The surface that this nanobody covers on bacterial acylphosphatase spans the side of a helix and a neighbouring β-strand. It offers aromatic and aliphatic side chains to pack against, along with backbone groups free to form hydrogen bonds.

The target sequence is: MQIKDNEGGQGGLLKALHIKVAGRVQGVWFRAGTQKAAQDLDLAGWVRNMPDGAVEIHIQGEKTSVDRLLSWCYHGSCGARVDKVDFNETEVDPLLKGFSIRY

The starting nanobody is: QVQLVESGGGLVQAGGSLRLSCTASGRTSGILDVAWFRQAPGKERDRVSAINVFFGPTWYHDSVKGRFTISRDNAKNTVYLQMNSLKPEDTAVYYCAAVVLEPGVRTLKYSYWGQGTQVTVSS

Folding the sequences together gives this model.
Amino acid sequence: MQIKDNEGGQGGLLKALHIKVAGRVQGVWFRAGTQKAAQDLDLAGWVRNMPDGAVEIHIQGEKTSVDRLLSWCYHGSCGARVDKVDFNETEVDPLLKGFSIRY
Amino acid sequence: QVQLVESGGGLVQAGGSLRLSCTASGRTSGILDVAWFRQAPGKERDRVSAINVFFGPTWYHDSVKGRFTISRDNAKNTVYLQMNSLKPEDTAVYYCAAVVLEPGVRTLKYSYWGQGTQVTVSS
Repeated sequence: MQIKDNEGGQGGLLKALHIKVAGRVQGVWFRAGTQKAAQDLDLAGWVRNMPDGAVEIHIQGEKTSVDRLLSWCYHGSCGARVDKVDFNETEVDPLLKGFSIRY
Repeated sequence: QVQLVESGGGLVQAGGSLRLSCTASGRTSGILDVAWFRQAPGKERDRVSAINVFFGPTWYHDSVKGRFTISRDNAKNTVYLQMNSLKPEDTAVYYCAAVVLEPGVRTLKYSYWGQGTQVTVSS
């Protein structure tokens, strides 16, 4: 997805979210699905499995694209059952490039 | 800040069809997901189907797969539930509910609910 970044005067706002997804979300390709969705939306960040069975995500980029990624998390990958999505705004990390899976 | 109004319920014979409508008003730009729930007397409220504003239909309860179809018309801010091949077990009050992204929200959940519409399926 593309924003109009070749129009420098009125670019989109940058936003960063920390997201926690609970449910049957590990072992169902959730992290890979998150990575693909983030890459398709030109977002930076990372995703990892948590010891409690949840998935943790840091996502940053253009506000509309970040909100779309958040909406994707409510559904998850085909095999997932998402029970709860908690999120909060956080600071953009200017050192992050691309979107990675962390272990 | 979001109001949801259901319509289209009624009395129908087993095997018949009904289409429910859920129209949203107010600050609708933040709606991410709309679902139909139903509650029969003495039972817990169960989700029937859900539709996402970006991805389309995302979920059907096993008891309605192949019989019910959720859809939306964004221009009308309306979500539909087409219910075919109705059974007496489908008798319930049907509720529309929405997940809305708005300032201060930190958890996605169904936070806005309509008042419900009765569906009665007779033998």

Residues are numbered sequentially along each chain, without an antibody scheme. At the outset, CDR2 lies against the target helix from R68 to H75, while CDR3 reaches from that helix to the strand at K84 to F87. All structures and outcomes here are computed by a predictive model rather than measured. Each mutant is made from and compared with the reference, the best design so far.

The first mutant combines L101F, V105I and Y110D in CDR3. Binder L101 rests on target D67, L70 and F87, V105 also meets F87, and Y110 grazes target Y74. Given these edits, the mutant is expected to fall far short of the reference in binding. It cannot be placed reliably on the target, so no contacts reveal which edit is responsible.

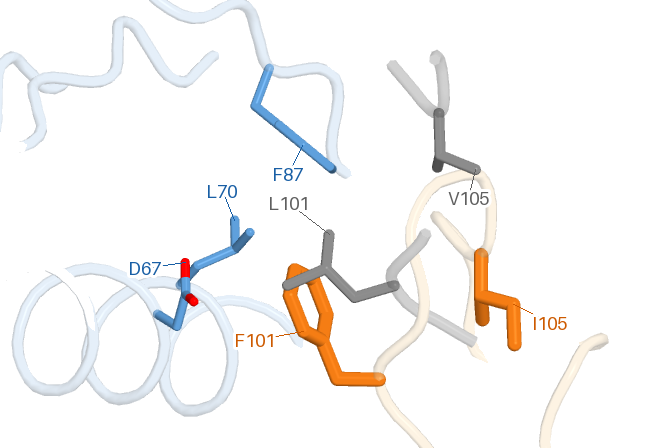
L101F and V105I beside target D67, L70 and F87, with old side chains in gray, new ones in orange and target residues in blue. The close-ups each come from a single predicted structure, whose polar contacts are dashed; the text goes by what most predictions agree on, which may be fewer bonds.

V105W alone replaces the small side chain lying against target F87 with an indole. According to the structural model, it greatly decreases binding. No dependable pose emerges, but the ring may be too large for this part of the loop.

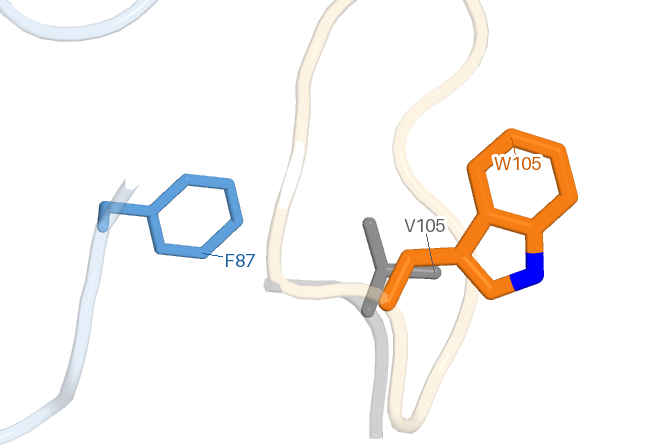
V105W next to target F87.

In CDR2, F54Y and T58Y alter a phenylalanine touching target R68 and S71 and a threonine touching target H75. When the pair is tried, predicted binding rises sharply, and the mutant becomes the reference. Y54 keeps only R68, while Y58 lies on H75, which binder F55 no longer touches. A tyrosine may cover the histidine ring better than a threonine can, although this mutant does not separate the edits.

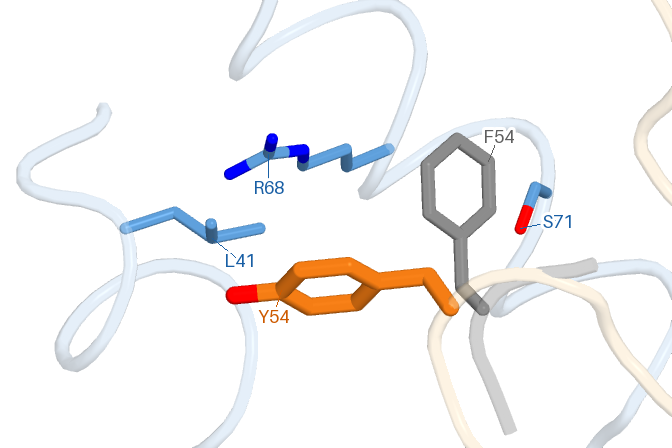
F54Y with target L41, R68 and S71.

V105Y puts a phenol in place of the valine that contacts target F87. With it in place, the target is predicted to be engaged less well than by the reference. The tyrosine only brushes F87 despite its greater size. Together with V105W, this suggests that a compact side chain fits here better than an aromatic one.

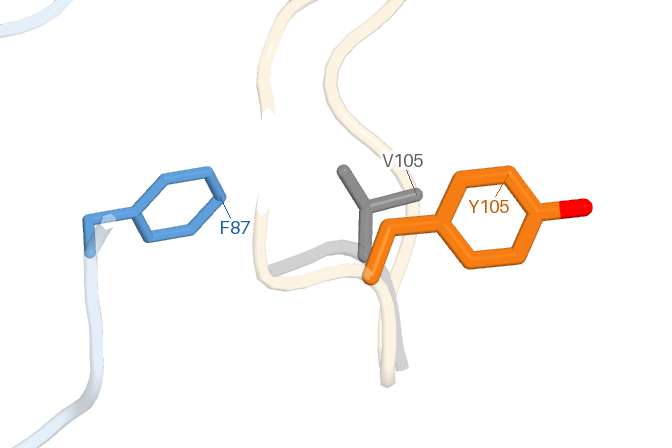
V105Y next to target F87.

Y54A and F55S remove the rings that lie on target R68 and W72, respectively. The mutant is expected to bind far more weakly than the reference. Its placement is uncertain, but alanine and serine plausibly leave too little surface to cover the helix. The cost of each edit alone is unknown.

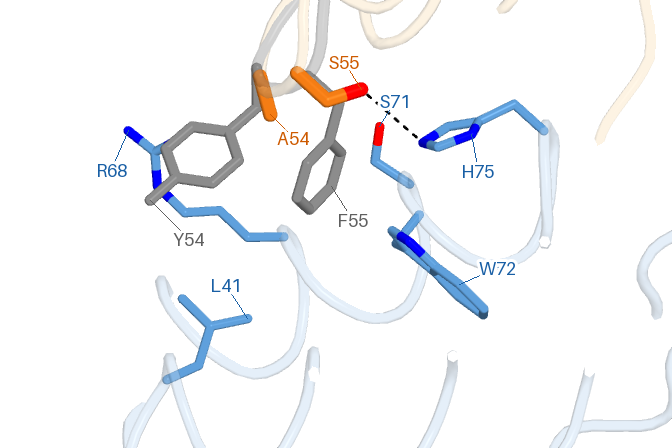
Y54A and F55S facing target L41, R68, S71, W72 and H75.

R106W changes a residue whose backbone forms a hydrogen bond with the backbone of target F87. The model indicates a large decrease in binding. It gives no trustworthy pose, and a main-chain contact does not explain a side-chain preference. One possibility is that the bulky indole disturbs the alignment of CDR3 with the strand.

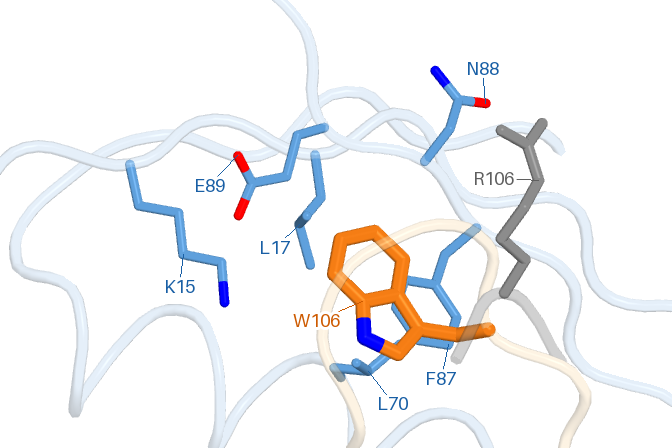
R106W laid onto the earlier design's pose, near target K15, F87, N88 and E89.

F55Y adds a hydroxyl to the ring resting on target W72. Predicted binding holds about steady, and the reference is retained. Y55 still lies against W72, which suggests that the ring supplies the contact and the hydroxyl adds little.

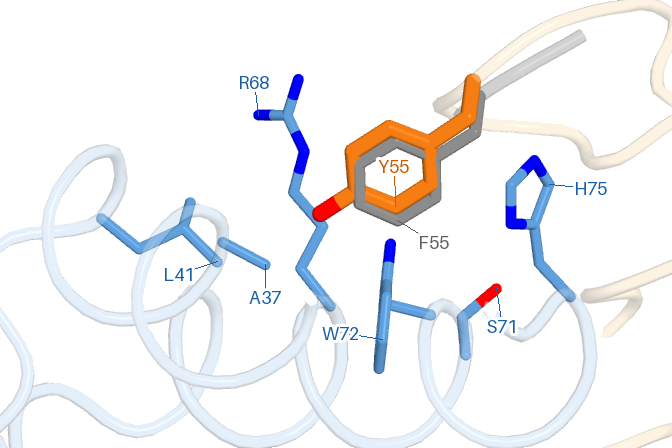
F55Y among target A37, L41, W72 and H75.

L32I, Y58D and L108F span all three loops. Binder L32 touches target S71 and Y58 touches H75, while L108 sits among target L70, Y74, V85 and F87 and bonds to the V85 backbone. With these edits, modelled engagement is poorer than for the reference. The nanobody shifts: I32 moves to D67, D58 has no stable partner, and F108 trades F87 for S71. Binder D33 also leaves Y74 to form hydrogen bonds with S71 and H75. These new bonds apparently fail to offset the disturbed packing, though no single edit can be blamed.

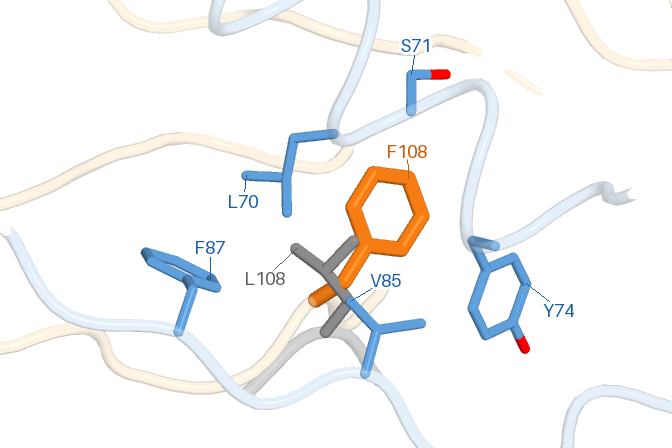
L108F among target L70, S71, Y74, V85 and F87.

L101I moves the branch point of a side chain that bridges target D67, L70 and F87. Given this edit, the mutant is expected to fall short of the reference. I101 keeps F87 but loses both helix residues, so leucine's shape probably matters in addition to its hydrophobicity.

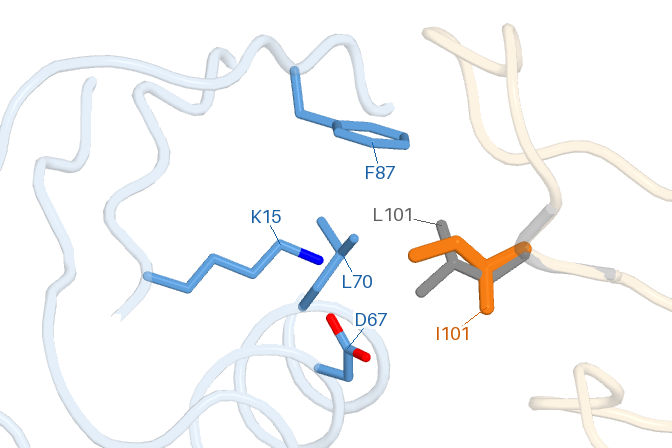
L101I with target K15, D67, L70 and F87.

L108K replaces the leucine nestled among target L70, Y74, V85 and F87. According to the model, binding decreases severely. No reliable complex is obtained, and the likely reason is the cost of stripping water from a charged amine in a largely nonpolar site.

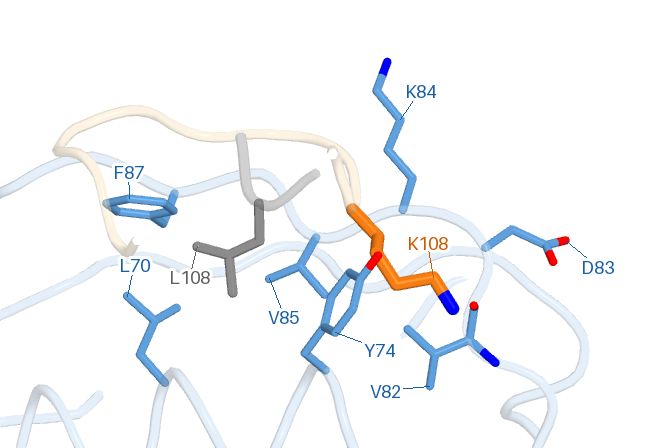
L108K laid onto the earlier design's pose, near target L70, Y74, V85 and F87.

N52D, Y54F and R106K come together. Binder N52 forms hydrogen bonds with the side chain and backbone of target S71 and touches H75, Y54 lies on target R68, and R106 pairs with the F87 backbone. Predicted binding rises, and all three edits pass into the reference. D52 keeps the S71 side chain and H75, F54 adds target L41, and K106 retains the backbone pairing while bonding to target N88. The backbone of binder L32 also gains a bond to S71. Any of these changes could contribute.

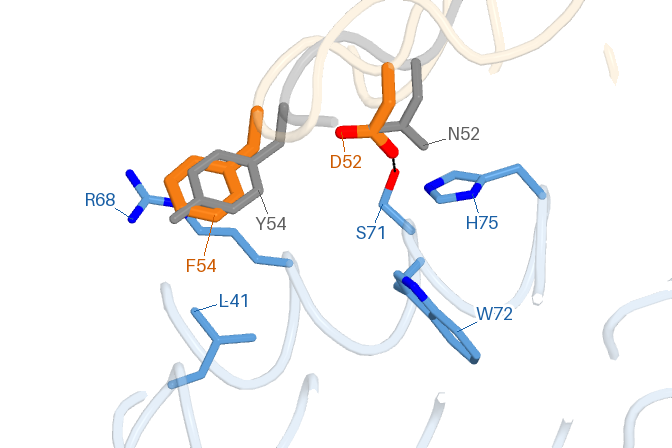
N52D and Y54F with target L41, R68, S71, W72 and H75.

D52N restores the amide where aspartate bonds to target S71 and touches H75. With asparagine back, the target is predicted to be engaged less well. N52 regains its bond to the S71 backbone, but binder F54 slips from target L41 to S71. Aspartate is therefore preferred in this setting, perhaps because its charge suits the nearby histidine or because it seats the loop better.

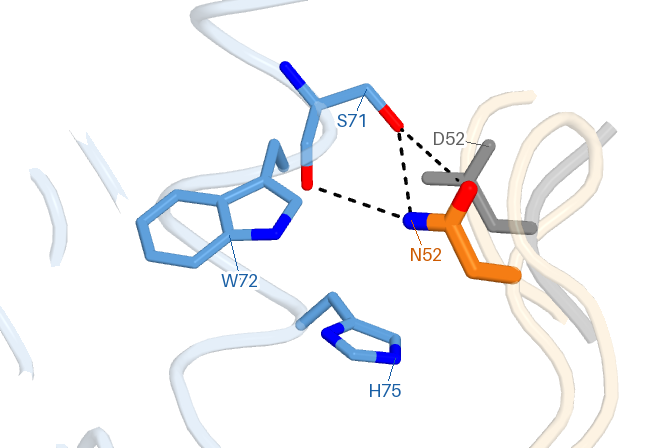
D52N beside target S71, W72 and H75.

F55W enlarges the ring that contacts target W72. The mutant is expected to surpass the reference in binding, and it takes over that role. W55 reaches target A37, L41, W72 and H75 and forms a hydrogen bond with the R68 backbone. The indole seems to fill a recess between helices, while offering an NH donor that phenylalanine lacks and that tyrosine's hydroxyl did not mimic.

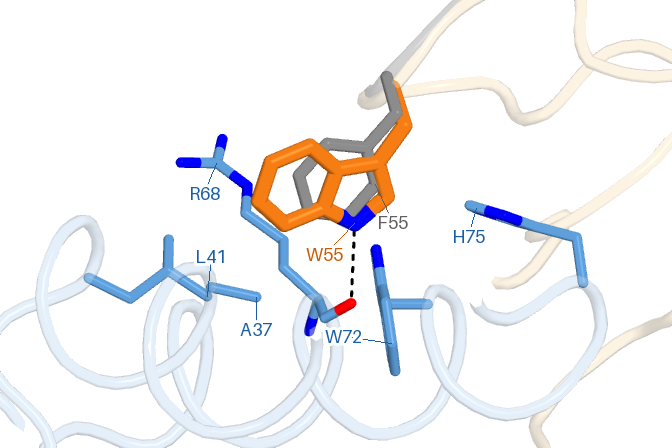
F55W among target A37, L41, R68, W72 and H75.

W55I substitutes a branched aliphatic group for the indole touching target A37, L41, R68, W72 and H75. In the model, this greatly decreases binding. I55 retains only H75 and the pose shifts, with binder L32 losing target S71 and F54 losing L41. The large ring thus appears to help hold its neighbours in position.

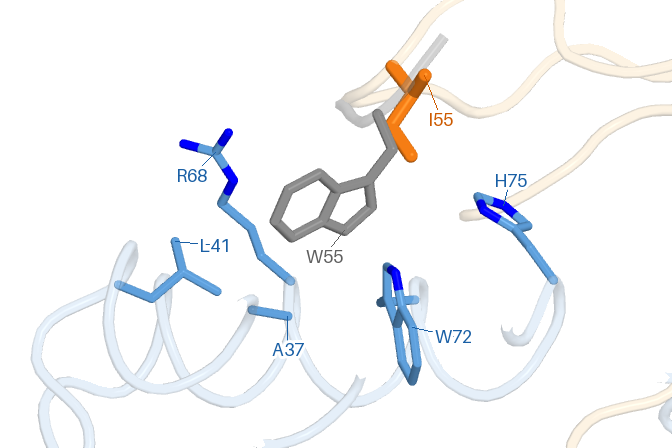
W55I among target A37, L41, R68, W72 and H75.

F54Y adds a hydroxyl to the ring on target L41 and R68, and K106E reverses the charge of the residue paired with target F87. Computed binding is essentially unchanged, so the reference stands. Both positions keep their contacts. Unless the effects cancel, neither the hydroxyl nor the sign of the charge matters much.

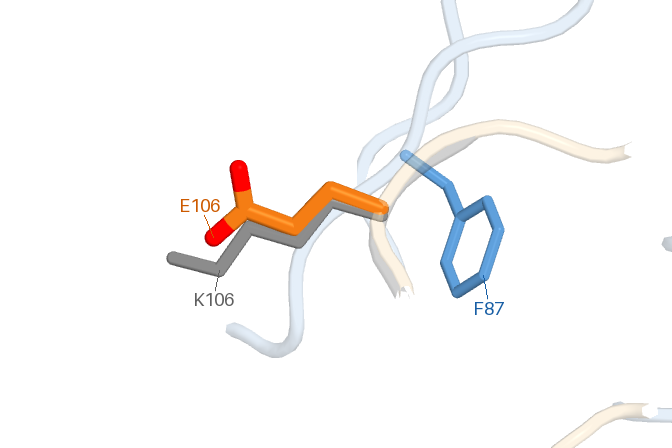
K106E next to target F87.

D52N, Y58T and K106T alter the aspartate on target S71 and H75, the tyrosine on H75 and the lysine paired with F87. With these in place, predicted engagement is far worse than for the reference. T58 still touches H75 and T106 keeps the backbone bond, but binder W55 loses H75 and L32 loses its bond to S71. D52N is already unfavourable alone, and the threonines may add to the cost.

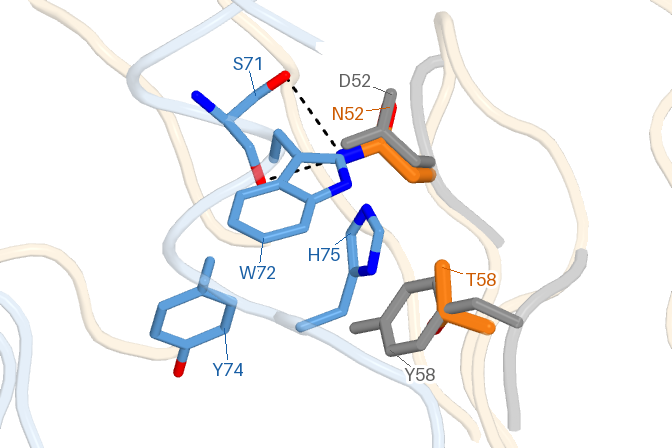
D52N and Y58T with target S71, W72, Y74 and H75.

Y58T and K106T are next joined by Y110F, at residues that meet target H75, F87 and Y74, respectively. This mutant is expected to fall well below the reference in binding. It has no credible pose to interpret. The recurrence of Y58T fits a useful role for tyrosine at 58, but K106T accompanies it both times, and Y110F may also contribute.

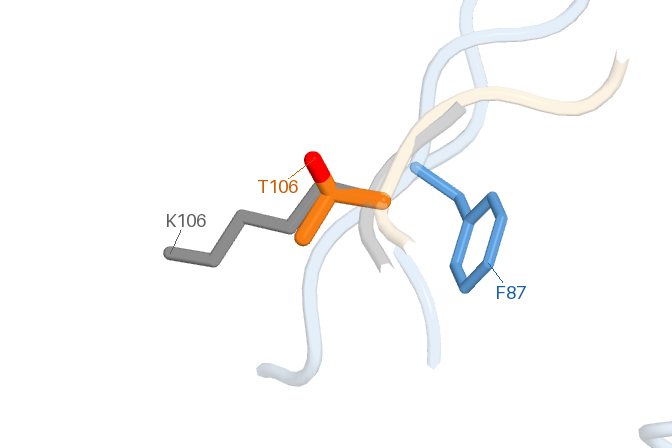
K106T next to target F87.

D33L, K106V and T107W make three polar positions more hydrophobic. Binder D33 lies on target Y74, K106 pairs with F87, and T107 touches target K84 and bonds to D86. According to the model, binding decreases. L33 and V106 preserve their contacts, whereas W107 rests on K84 and D86 without the hydrogen bond. Binder D52 gains a bond to target H75, but L32 loses its bond to S71 and V99 leaves Y74. The lost polar contacts may matter, though the edits are not separated.

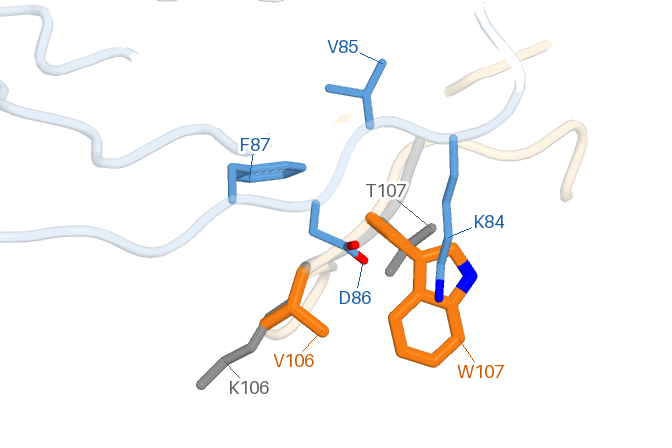
T107W and K106V along target K84, V85, D86 and F87.

The best design overall is the reference established by F55W. It carries N52D, F55W, T58Y and R106K, with position 54 back at phenylalanine. Its interface is modelled with confidence, and it is predicted to bind far better than the starting nanobody.

Its sequence is: QVQLVESGGGLVQAGGSLRLSCTASGRTSGILDVAWFRQAPGKERDRVSAIDVFWGPYWYHDSVKGRFTISRDNAKNTVYLQMNSLKPEDTAVYYCAAVVLEPGVKTLKYSYWGQGTQVTVSS

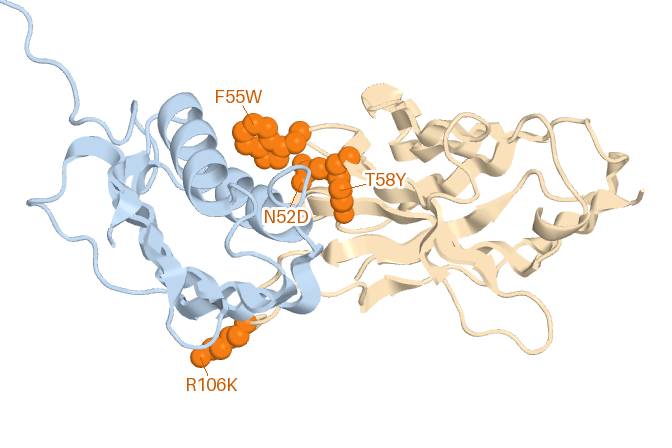
The whole final complex, with the target in pale blue, the binder in pale orange and side chains that differ from the start as orange spheres.

On the helical side of this target, the predictions favour an aromatic CDR2 with a well-placed polar anchor. The clearest preferences, each isolated by a single edit, are tryptophan at binder position 55, reaching target A37, L41, W72 and H75, and aspartate at 52, bonded to target S71. Tyrosine at 58 against H75 is supported only by combined edits, and either phenylalanine or tyrosine appears to serve at 54.

Toward the strand, they favour aliphatic side chains of the appropriate shape: leucine at binder positions 101 and 108 and valine at 105, gathered around target L70 and F87. The backbones of 106 and 108 pair with the strand, and threonine at 107 supplies a bond to target D86. Position 106 appears to accept long polar residues of either charge. The changes to avoid are aromatic rings at 105, tryptophan at 106, isoleucine at 101, lysine at 108 and loss of the ring at 55.